Researcher: The target is rat peptidyl-prolyl cis-trans isomerase-like 3, a member of the cyclophilin family. The binder is a 64-residue helical minibinder. These are the starting sequences.
Target: SVTLHTDVGDIKIEVFCERTPKTCENFLALCASNYYNGCVFHRNIKGFMVQTGDPTGTGRGGSSIWGKKFEDEYSEYLKHNVRGVVSMANNGPNTNGSQFFITYGKQPHLDMKYTVFGKVIDGLETLDELEKLPVNEKTYRPLNDVHIKDITIHANPFAQ
Starting binder: SEEEAYGPGLMMNADIALFLISQGLEEKARDFARSEYPAFREAFPGVKLSAEEFFQELLRRARQ

Predicted starting complex, target first:
């Protein structure tokens, strides 16, 4: 698991290494390399999801730990079925990089389109705080930037 | 491919627009599409869609 230390509180995420090994390897390596430090939550849509993980802050950037896009890892056991599902953003099939999102509720139309690789296991009140922040009416970017300050890795198969 | 040259936004943009429509917020969905249209045009300069045609394309993709 990891903890995102954000400007509005902590979010603890369990990652599903067995069912999504390549996605989790990427995510944990990016966390360990401080790739996400300073990233903003650039898109925040009440009732839907909050998106982050682009070091450029534009929503158009980010790269995997390998420097190239990588394949989707779908599972019938991992769906966008509750608040706090953590999933990879993409630009179509097999285009995963570094960007990810956290759902604010059930979003079944995202199943088998985005790789679910984790869930929030602590800090749901931080999600509540994020969800109510004011955003630009057209772009859904928070009016005041909210950052992932840094990340604590609690368990990593390579580090433990 | 030309869709892979655009960052992670085209599929998410389509799903965002669909979500807003499902909430009865079609005008907001259109406004969102229009706000993303300049980046789409920059990424795909050879594709000649108007902003309205881009919005309709997002809806079409979201429903696939």
């Amino acid at each position: 698991s990891v903890t995102l230390h954000t400007d509005v509180g902590d979010i603890k995420i369990e990652v599903f290494c067995e069912r999504t090994p390549k996605t989790c390897e990427n995510f944990l390596a990016l966390c360990a390399s401080n790739y996400y430090n300073g990233c903003v939550f650039h898109r925040n849509i009440k009732g839907f999801m909050v998106q982050t993980g682009d070091p450029t802050g534009t929503g158009r950037g980010g790269s995997s730990i390998w420097g190239k896009k990588f394949e989707d890892e779908y599972s019938e056991y991992l769906k966008h079925n509750v608040r706090g599902v953590v999933s990879m953003a993409n630009n179509g099939p097999n285009t995963n990089g570094s960007q990810f999102f956290i759902t604010y509720g059930k979003q079944p139309h995202l199943d088998m389109k985005y790789t679910v690789f984790g869930k929030v296991i602590d800090g749901l009140e931080t999600l509540d705080e994020l969800e109510k922040l004011p955003v630009n009416e057209k772009t859904y970017r928070p009016l005041n930037d909210v950052h992932i300050k840094d990340i604590t890795i609690h368990a990593n198969p390579f580090a433990q | 491919s030309e869709e892979e040259a655009y960052g992670p936004g085209l599929m998410m943009n389509a799903d965002i627009a669909l979500f807003l429509i499902s909430q009865g917020l079609e005008e907001k969905a259109r406004d969102f599409a229009r706000s993303e249209y300049p980046a789409f045009r920059e990424a795909f300069p050879g594709v000649k869609l108007s902003a309205e045609e881009f919005f309709q394309e997002l809806l079409r993709r979201a429903r696939q």
Which part of the target does the binder cover?

Modeller: It covers a mixed surface. Target residues Ile45, Phe48, Met49 and Phe101 offer greasy area, Arg43, Lys113 and Lys138 bring positive charge, and Asn91, Tyr114 and Tyr140 add polar or aromatic contacts. The binder meets it mostly with helices 2 and 3. Every structure and binding effect discussed here is a calculation, not an experimental result, so whether any design really binds is unknown.

Researcher: Start with F19W. Phe19 is on binder helix 2, against target Ile45, Gly47 and Phe48. What does a larger aromatic do there?

Modeller: The mutation is predicted to stabilize the complex, so F19W becomes the current lead. Trp19 keeps all three contacts and adds a hydrogen bond to target Gln107. Tryptophan is both broad and able to hydrogen bond, which probably suits this partly greasy, partly polar spot.

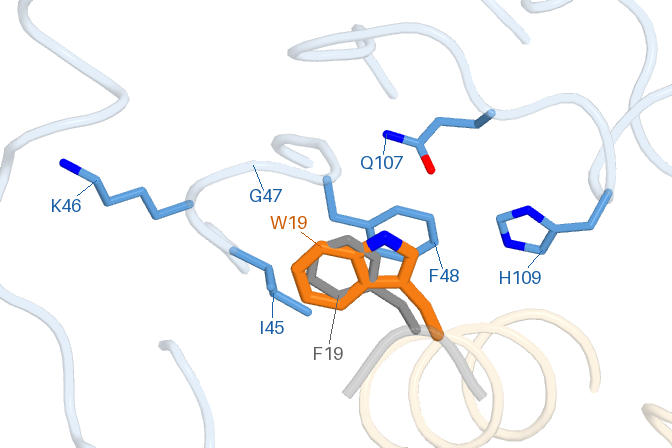
Close-up of F19W with the old side chain in gray, the new one in orange and target residues, including Ile45, Phe48 and Gln107, in blue. The close-ups each come from a single predicted structure, whose polar contacts are dashed; the text counts only contacts that most of the models share.

Researcher: Next, a double mutant: E3R on helix 1 and F32L on helix 3. Phe32 lies against target Arg43 and Tyr140.

Modeller: The modelled interface deteriorates, and the current lead stays. Residue 3 has no steady target contact before or after. Leu32 loses both of Phe32's partners and only grazes target Lys138, while Trp19 gains contact with target His109. The smaller, non-aromatic side chain may be part of the problem, but the two mutations aren't separated.

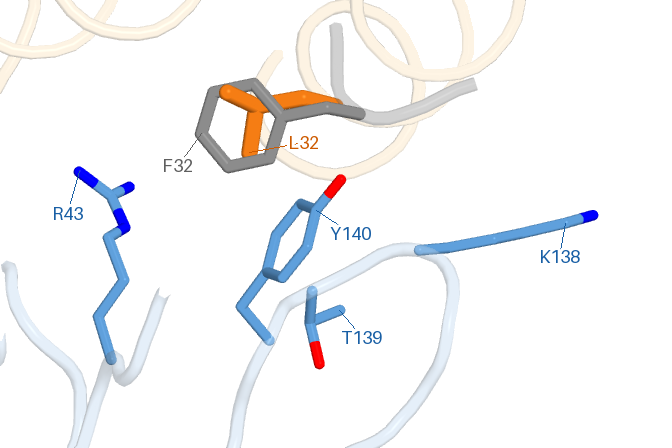
Close-up of F32L beside target Arg43, Lys138 and Tyr140.

Researcher: What about I16L alone? Ile16 is on helix 2 and touches target Arg43, Ile45, Phe48 and Met49.

Modeller: It is computed to be unfavorable and is not kept. Leu16 holds on to Ile45 and Phe48 but loses Arg43 and Met49. Binder Met12 picks up target Ala89, which evidently doesn't compensate. Leucine is the same size as isoleucine but differently branched, so shape may matter here.

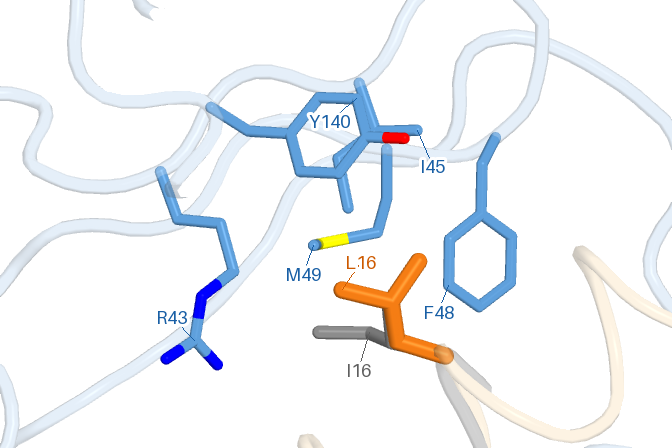
Close-up of I16L among target Arg43, Ile45, Phe48 and Met49.

Researcher: Now two helix 3 mutations together, F32N and E36A. Glu36 forms a salt bridge with target Arg43.

Modeller: This mutant is predicted to destabilize the complex, so the lead is unchanged. Asn32 keeps Tyr140 and hydrogen bonds to the backbone of target Lys138, but loses Arg43. Ala36 has no charge to pair with Arg43, a likely cost. Neighbouring binder Ser35 also loses its contacts with Lys138. The blame can't be divided.

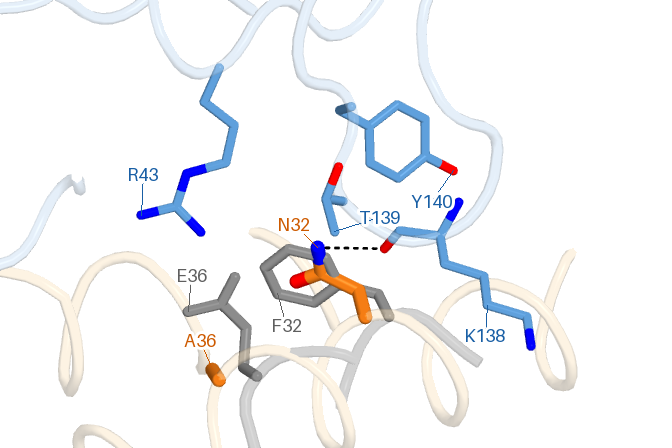
Close-up of F32N and E36A near target Arg43, Lys138 and Tyr140.

Researcher: Then D15N with S35H. Asp15, on helix 2, pairs with target Lys113 and also contacts Leu110 and Tyr114. Ser35 hydrogen bonds to the backbone of target Lys138.

Modeller: The modelled interface deteriorates sharply, and the current lead remains. Asn15 keeps Leu110 and Tyr114 but gives up the salt bridge, as expected when a charged side chain becomes neutral. His35 still touches Lys138 and adds Thr139, yet loses the backbone hydrogen bond. Either loss could contribute.

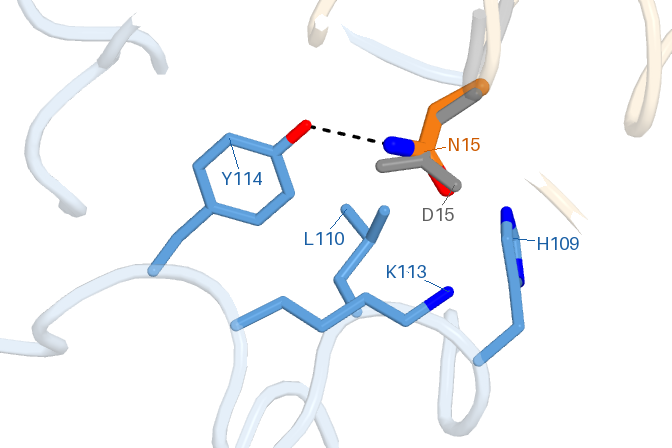
Close-up of D15N facing target Leu110, Lys113 and Tyr114.

Researcher: Take a triple mutant: I16M, F32M and A39W. Ala39, on helix 3, rests against target Arg60.

Modeller: It is computed to be unfavorable, so nothing carries forward. Met16 loses target Met49 but keeps its other partners. Met32 gives up Arg43 and Tyr140, leaving a faint contact with Lys138. Trp39 stays on Arg60, and Trp19 gains His109. Losing the aromatic ring at position 32 may hurt, though three changes together prove nothing about any one.

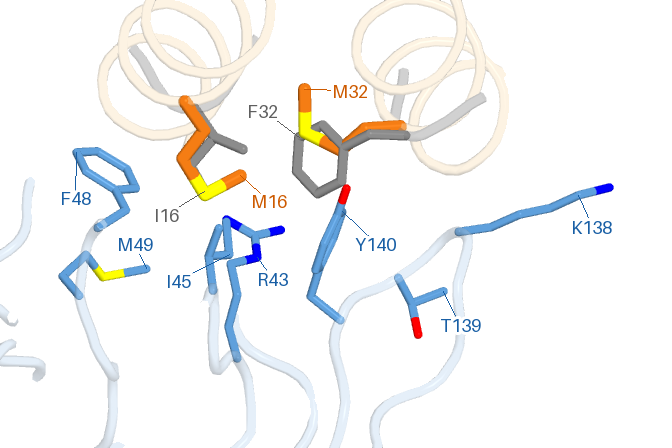
Close-up of I16M and F32M near target Arg43, Ile45, Met49 and Tyr140.

Researcher: Another triple: G7Y in the loop, with M12I and W19L on helix 2. In the lead, Gly7's backbone bonds to target Asn91, and Met12 covers target Met49, Phe101 and Tyr114.

Modeller: This mutant is predicted to destabilize the complex strongly, and the lead stands. The model doesn't place the binder reliably, so there are no new contacts worth reading. Which mutation is responsible stays open.

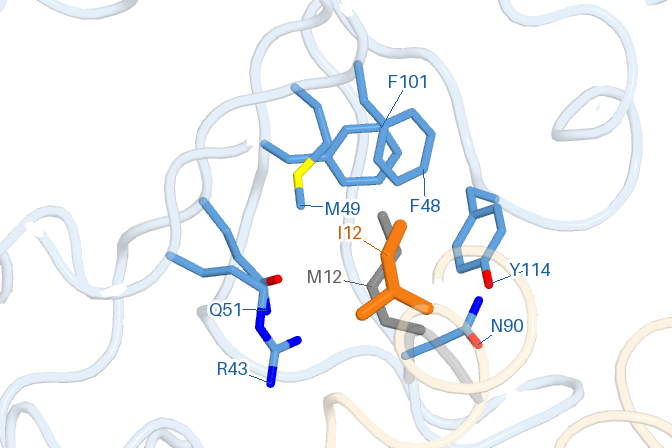
Close-up of M12I near target Met49, Phe101 and Tyr114.

Researcher: D31Y is a single mutation on helix 3. Asp31 only brushes target Lys138.

Modeller: The modelled interface deteriorates, and D31Y is dropped. Yet Tyr31 makes a hydrogen bond and firmer contact with Lys138, and Trp19 gains His109. The contacts don't explain this result.

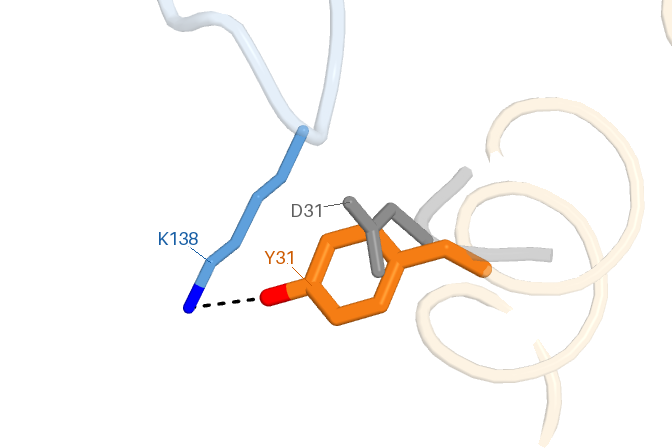
Close-up of D31Y beside target Lys138.

Researcher: Now M11Q and D15E together on helix 2. Met11 lies on target Asn91 and Gly92, with a backbone hydrogen bond to Tyr114.

Modeller: The pair is computed to be highly favorable and becomes the current lead. Gln11 contacts target Asn90, Asn91 and Tyr114, with a side-chain hydrogen bond to Tyr114 and a backbone one to Asn91. Glu15 keeps the Lys113 salt bridge and Asp15's other contacts. Binder Tyr6 now reaches Arg60, and Pro8 reaches Ala89 and Asn90, while Met12 and Ile16 lose some contacts. A polar side chain plausibly suits the asparagine-rich patch, but credit belongs to the pair.

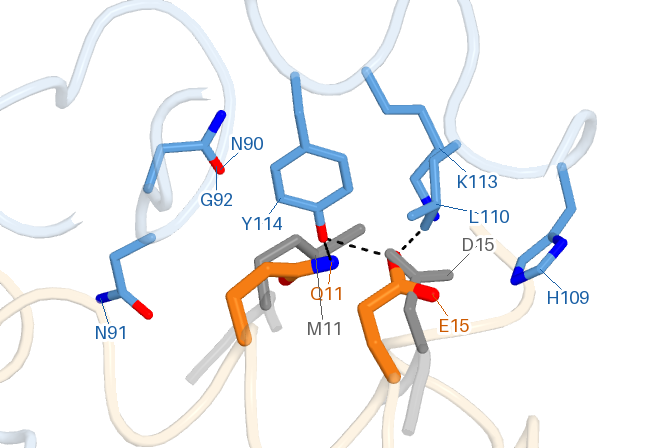
Close-up of M11Q and D15E with target Asn90, Asn91, Lys113 and Tyr114.

Researcher: From that lead, try A5V on helix 1 with A62N on helix 4. Ala62 bonds to target Lys113 through its backbone.

Modeller: The double mutant is predicted to destabilize the complex, so the lead holds. Asn62 still hydrogen bonds to Lys113, but now through its side chain. Val5 barely meets Asn91. Elsewhere, binder Glu3 loses a backbone bond to Asn91, Tyr6 loses Arg60 and Pro8 loses Ala89. Bulkier side chains may disturb this edge, but the two aren't separated.

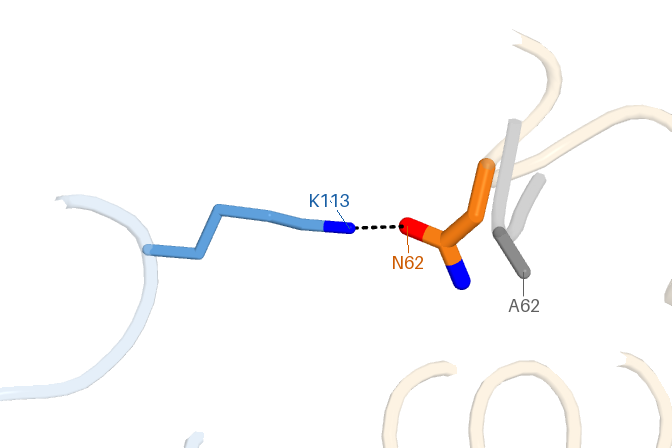
Close-up of A62N at target Lys113.

Researcher: What about F32D with R61A? Arg61, on helix 4, hydrogen bonds to target Asn91.

Modeller: The modelled interface deteriorates greatly, and neither mutation is kept. Asp32 bonds to target Tyr140 but loses the packing on Arg43, Thr139 and Tyr140. Ala61 can't replace the hydrogen bond to Asn91. Both losses are plausible causes. Binder Tyr6 and Pro8 also shift their contacts.

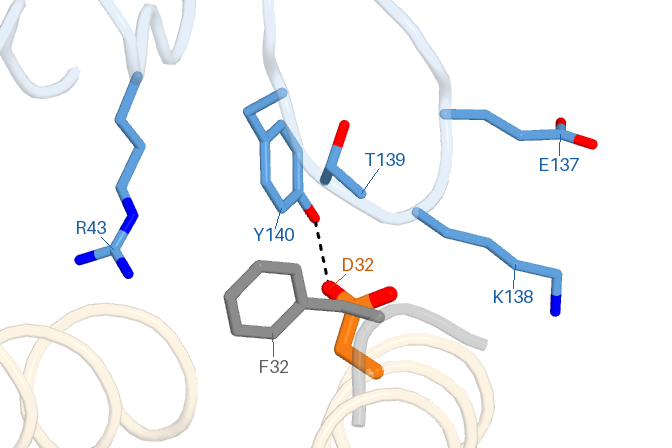
Close-up of F32D near target Arg43, Thr139 and Tyr140.

Researcher: A triple on helices 2 and 3: G9Q, I16T and E36Q. Gly9 only grazes target Gly59.

Modeller: It is predicted to stabilize the complex and becomes the current lead. Gln9 bonds to the backbone of target Thr58 and lies on Gly59 and Arg60. Thr16 keeps only Ile45, losing Arg43 and Met49. Gln36 swaps the salt bridge with Arg43 for a hydrogen bond, and Gly7 loses its bond to Asn91. The new Gln9 contacts may outweigh the losses, but only the set is tested.

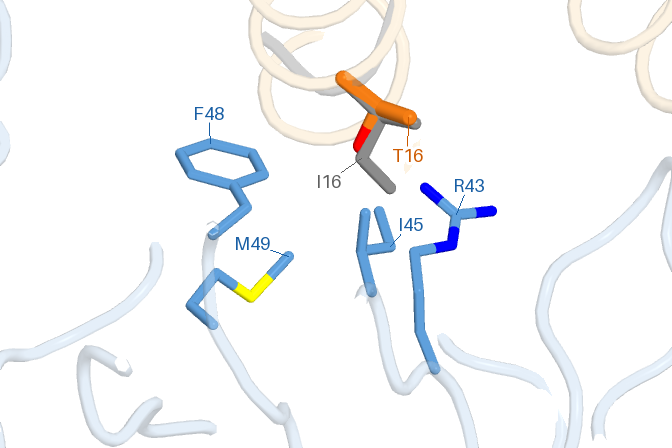
Close-up of I16T near target Arg43, Ile45 and Met49.

Researcher: Next, Y6F on helix 1 with R61Q on helix 4.

Modeller: The combination is computed to be unfavorable, leaving the lead in place. Phe6 barely touches target Gly59 and Arg60, where Tyr6 has firm contact with Arg60. Gln61 loses both of Arg61's hydrogen bonds to Asn91, perhaps because it is shorter.

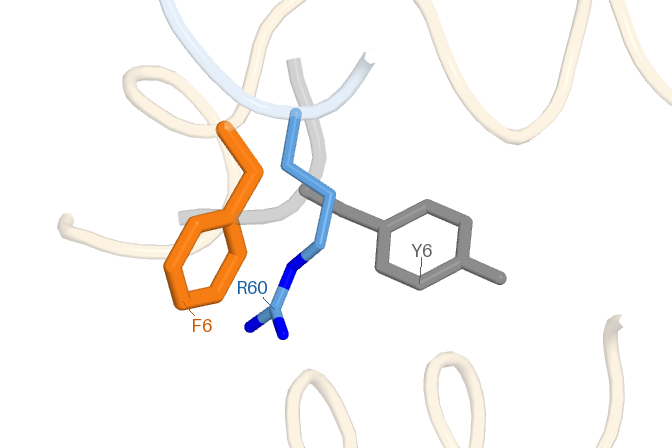
Close-up of Y6F beside target Arg60.

Researcher: Does Q36D, alone, restore a useful negative charge opposite target Arg43?

Modeller: No. The modelled interface deteriorates markedly, and Gln36 stays. Asp36 has no steady target contact, even though Gly7 regains its backbone bond to Asn91. Aspartate is shorter than glutamine, so it probably falls short of Arg43.

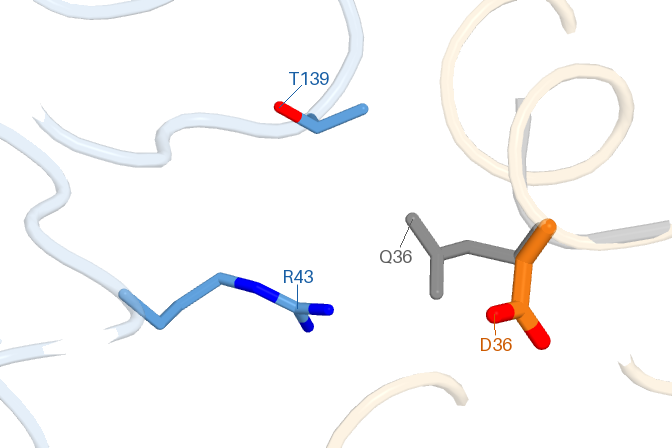
Close-up of Q36D near target Arg43 and Thr139.

Researcher: And E3D, a shorter acid on helix 1?

Modeller: It is predicted to be neutral, so the lead doesn't change. Asp3 gains a hydrogen bond to target Asn91, where Glu3 makes only slight contact. That extra bond has no visible payoff.

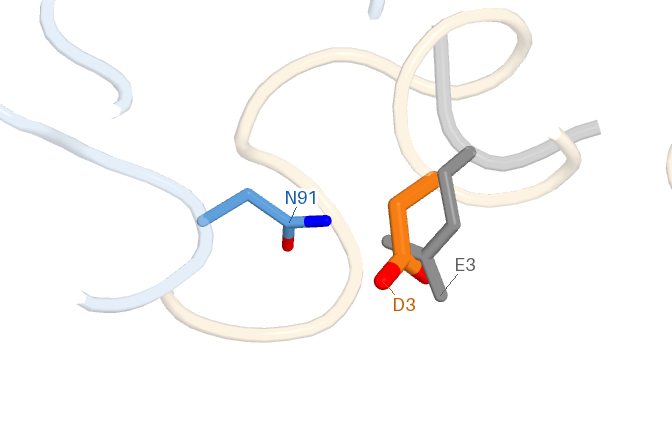
Close-up of E3D beside target Asn91.

Researcher: Then N13A alone. Asn13, on helix 2, hydrogen bonds to target Arg43.

Modeller: N13A is predicted to destabilize the complex and is set aside. Ala13 only skims Arg43, since it has no polar group to bond with it. Gly7's regained bond to Asn91 doesn't make up the difference.

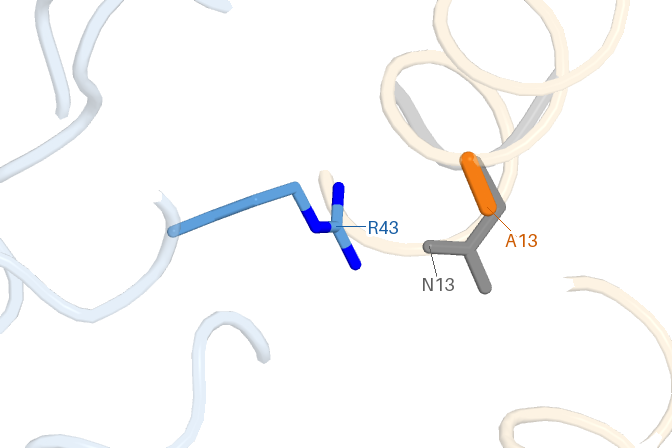
Close-up of N13A at target Arg43.

Researcher: L20I with F32N? Leu20, on helix 2, sits on target Tyr140.

Modeller: The pair is computed to be highly unfavorable and isn't adopted. Ile20 still touches Tyr140. Asn32 bonds to the Lys138 backbone but loses Arg43, perhaps because it is smaller than Phe32. Trp19 loses its bond to Gln107 and Gln36 its bond to Arg43, despite new bonds from Gln9 and Met12 to Arg43.

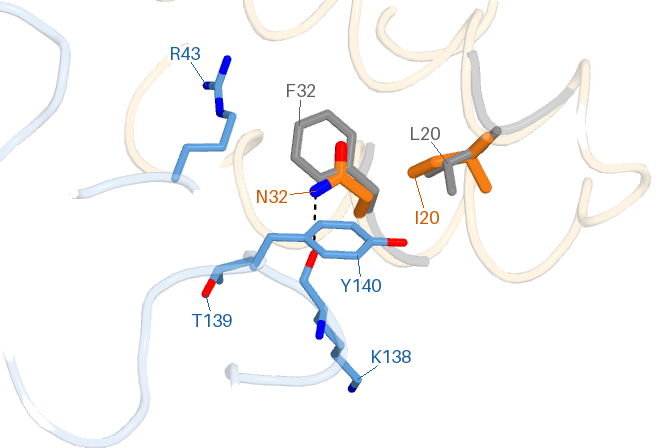
Close-up of F32N and L20I near target Arg43, Lys138 and Tyr140.

Researcher: Last, N13L with S35N.

Modeller: The modelled interface deteriorates heavily, and the lead survives. Leu13 can't hydrogen bond to target Arg43. Asn35 touches Lys138 but loses the bond to its backbone. Phe32 and Gln36 also lose Arg43, while Gln9 and Gly7 gain bonds. The two mutations share the blame.

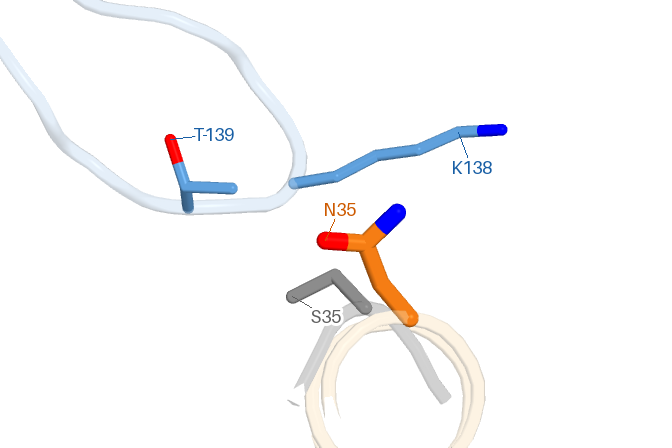
Close-up of S35N near target Lys138 and Thr139.

Researcher: So which design is the overall best?

Modeller: The G9Q, I16T and E36Q mutant, which also carries F19W, M11Q and D15E. It is predicted to bind far better than the start.
Final binder: SEEEAYGPQLQMNAETALWLISQGLEEKARDFARSQYPAFREAFPGVKLSAEEFFQELLRRARQ

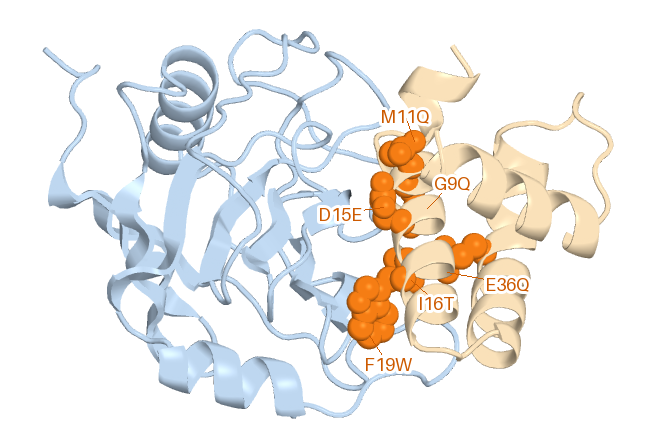
The whole final complex, target in pale blue and binder in pale orange, with side chains that differ from the start as orange spheres.

Researcher: What does this target want from a binder?

Modeller: On helix 2, the predictions favor tryptophan at 19 for the Ile45, Gly47 and Phe48 surface, and asparagine at 13 for Arg43. They also favor glutamine at 11 with glutamate at 15, facing Asn90, Asn91, Tyr114 and Lys113, though that evidence is for the pair. Gln9 looks useful near Thr58 and Arg60, but it too is tested only in company.

On helix 3, a large aromatic at 32 looks best: leucine, methionine, asparagine and aspartate all appear in weaker mutants, never alone. Position 36 needs a long polar side chain to reach Arg43, and aspartate is a poor choice. Serine at 35 keeps its bond to the Lys138 backbone, which histidine and asparagine lose. Arg61, on helix 4, seems worth keeping for Asn91.

Position 16 is unsettled: leucine alone does worse than isoleucine, yet threonine belongs to the best set. The predictions advise against losing the acid opposite Lys113 or the polar contacts to Arg43. D31Y is a caution too: more contacts don't guarantee a better predicted interface.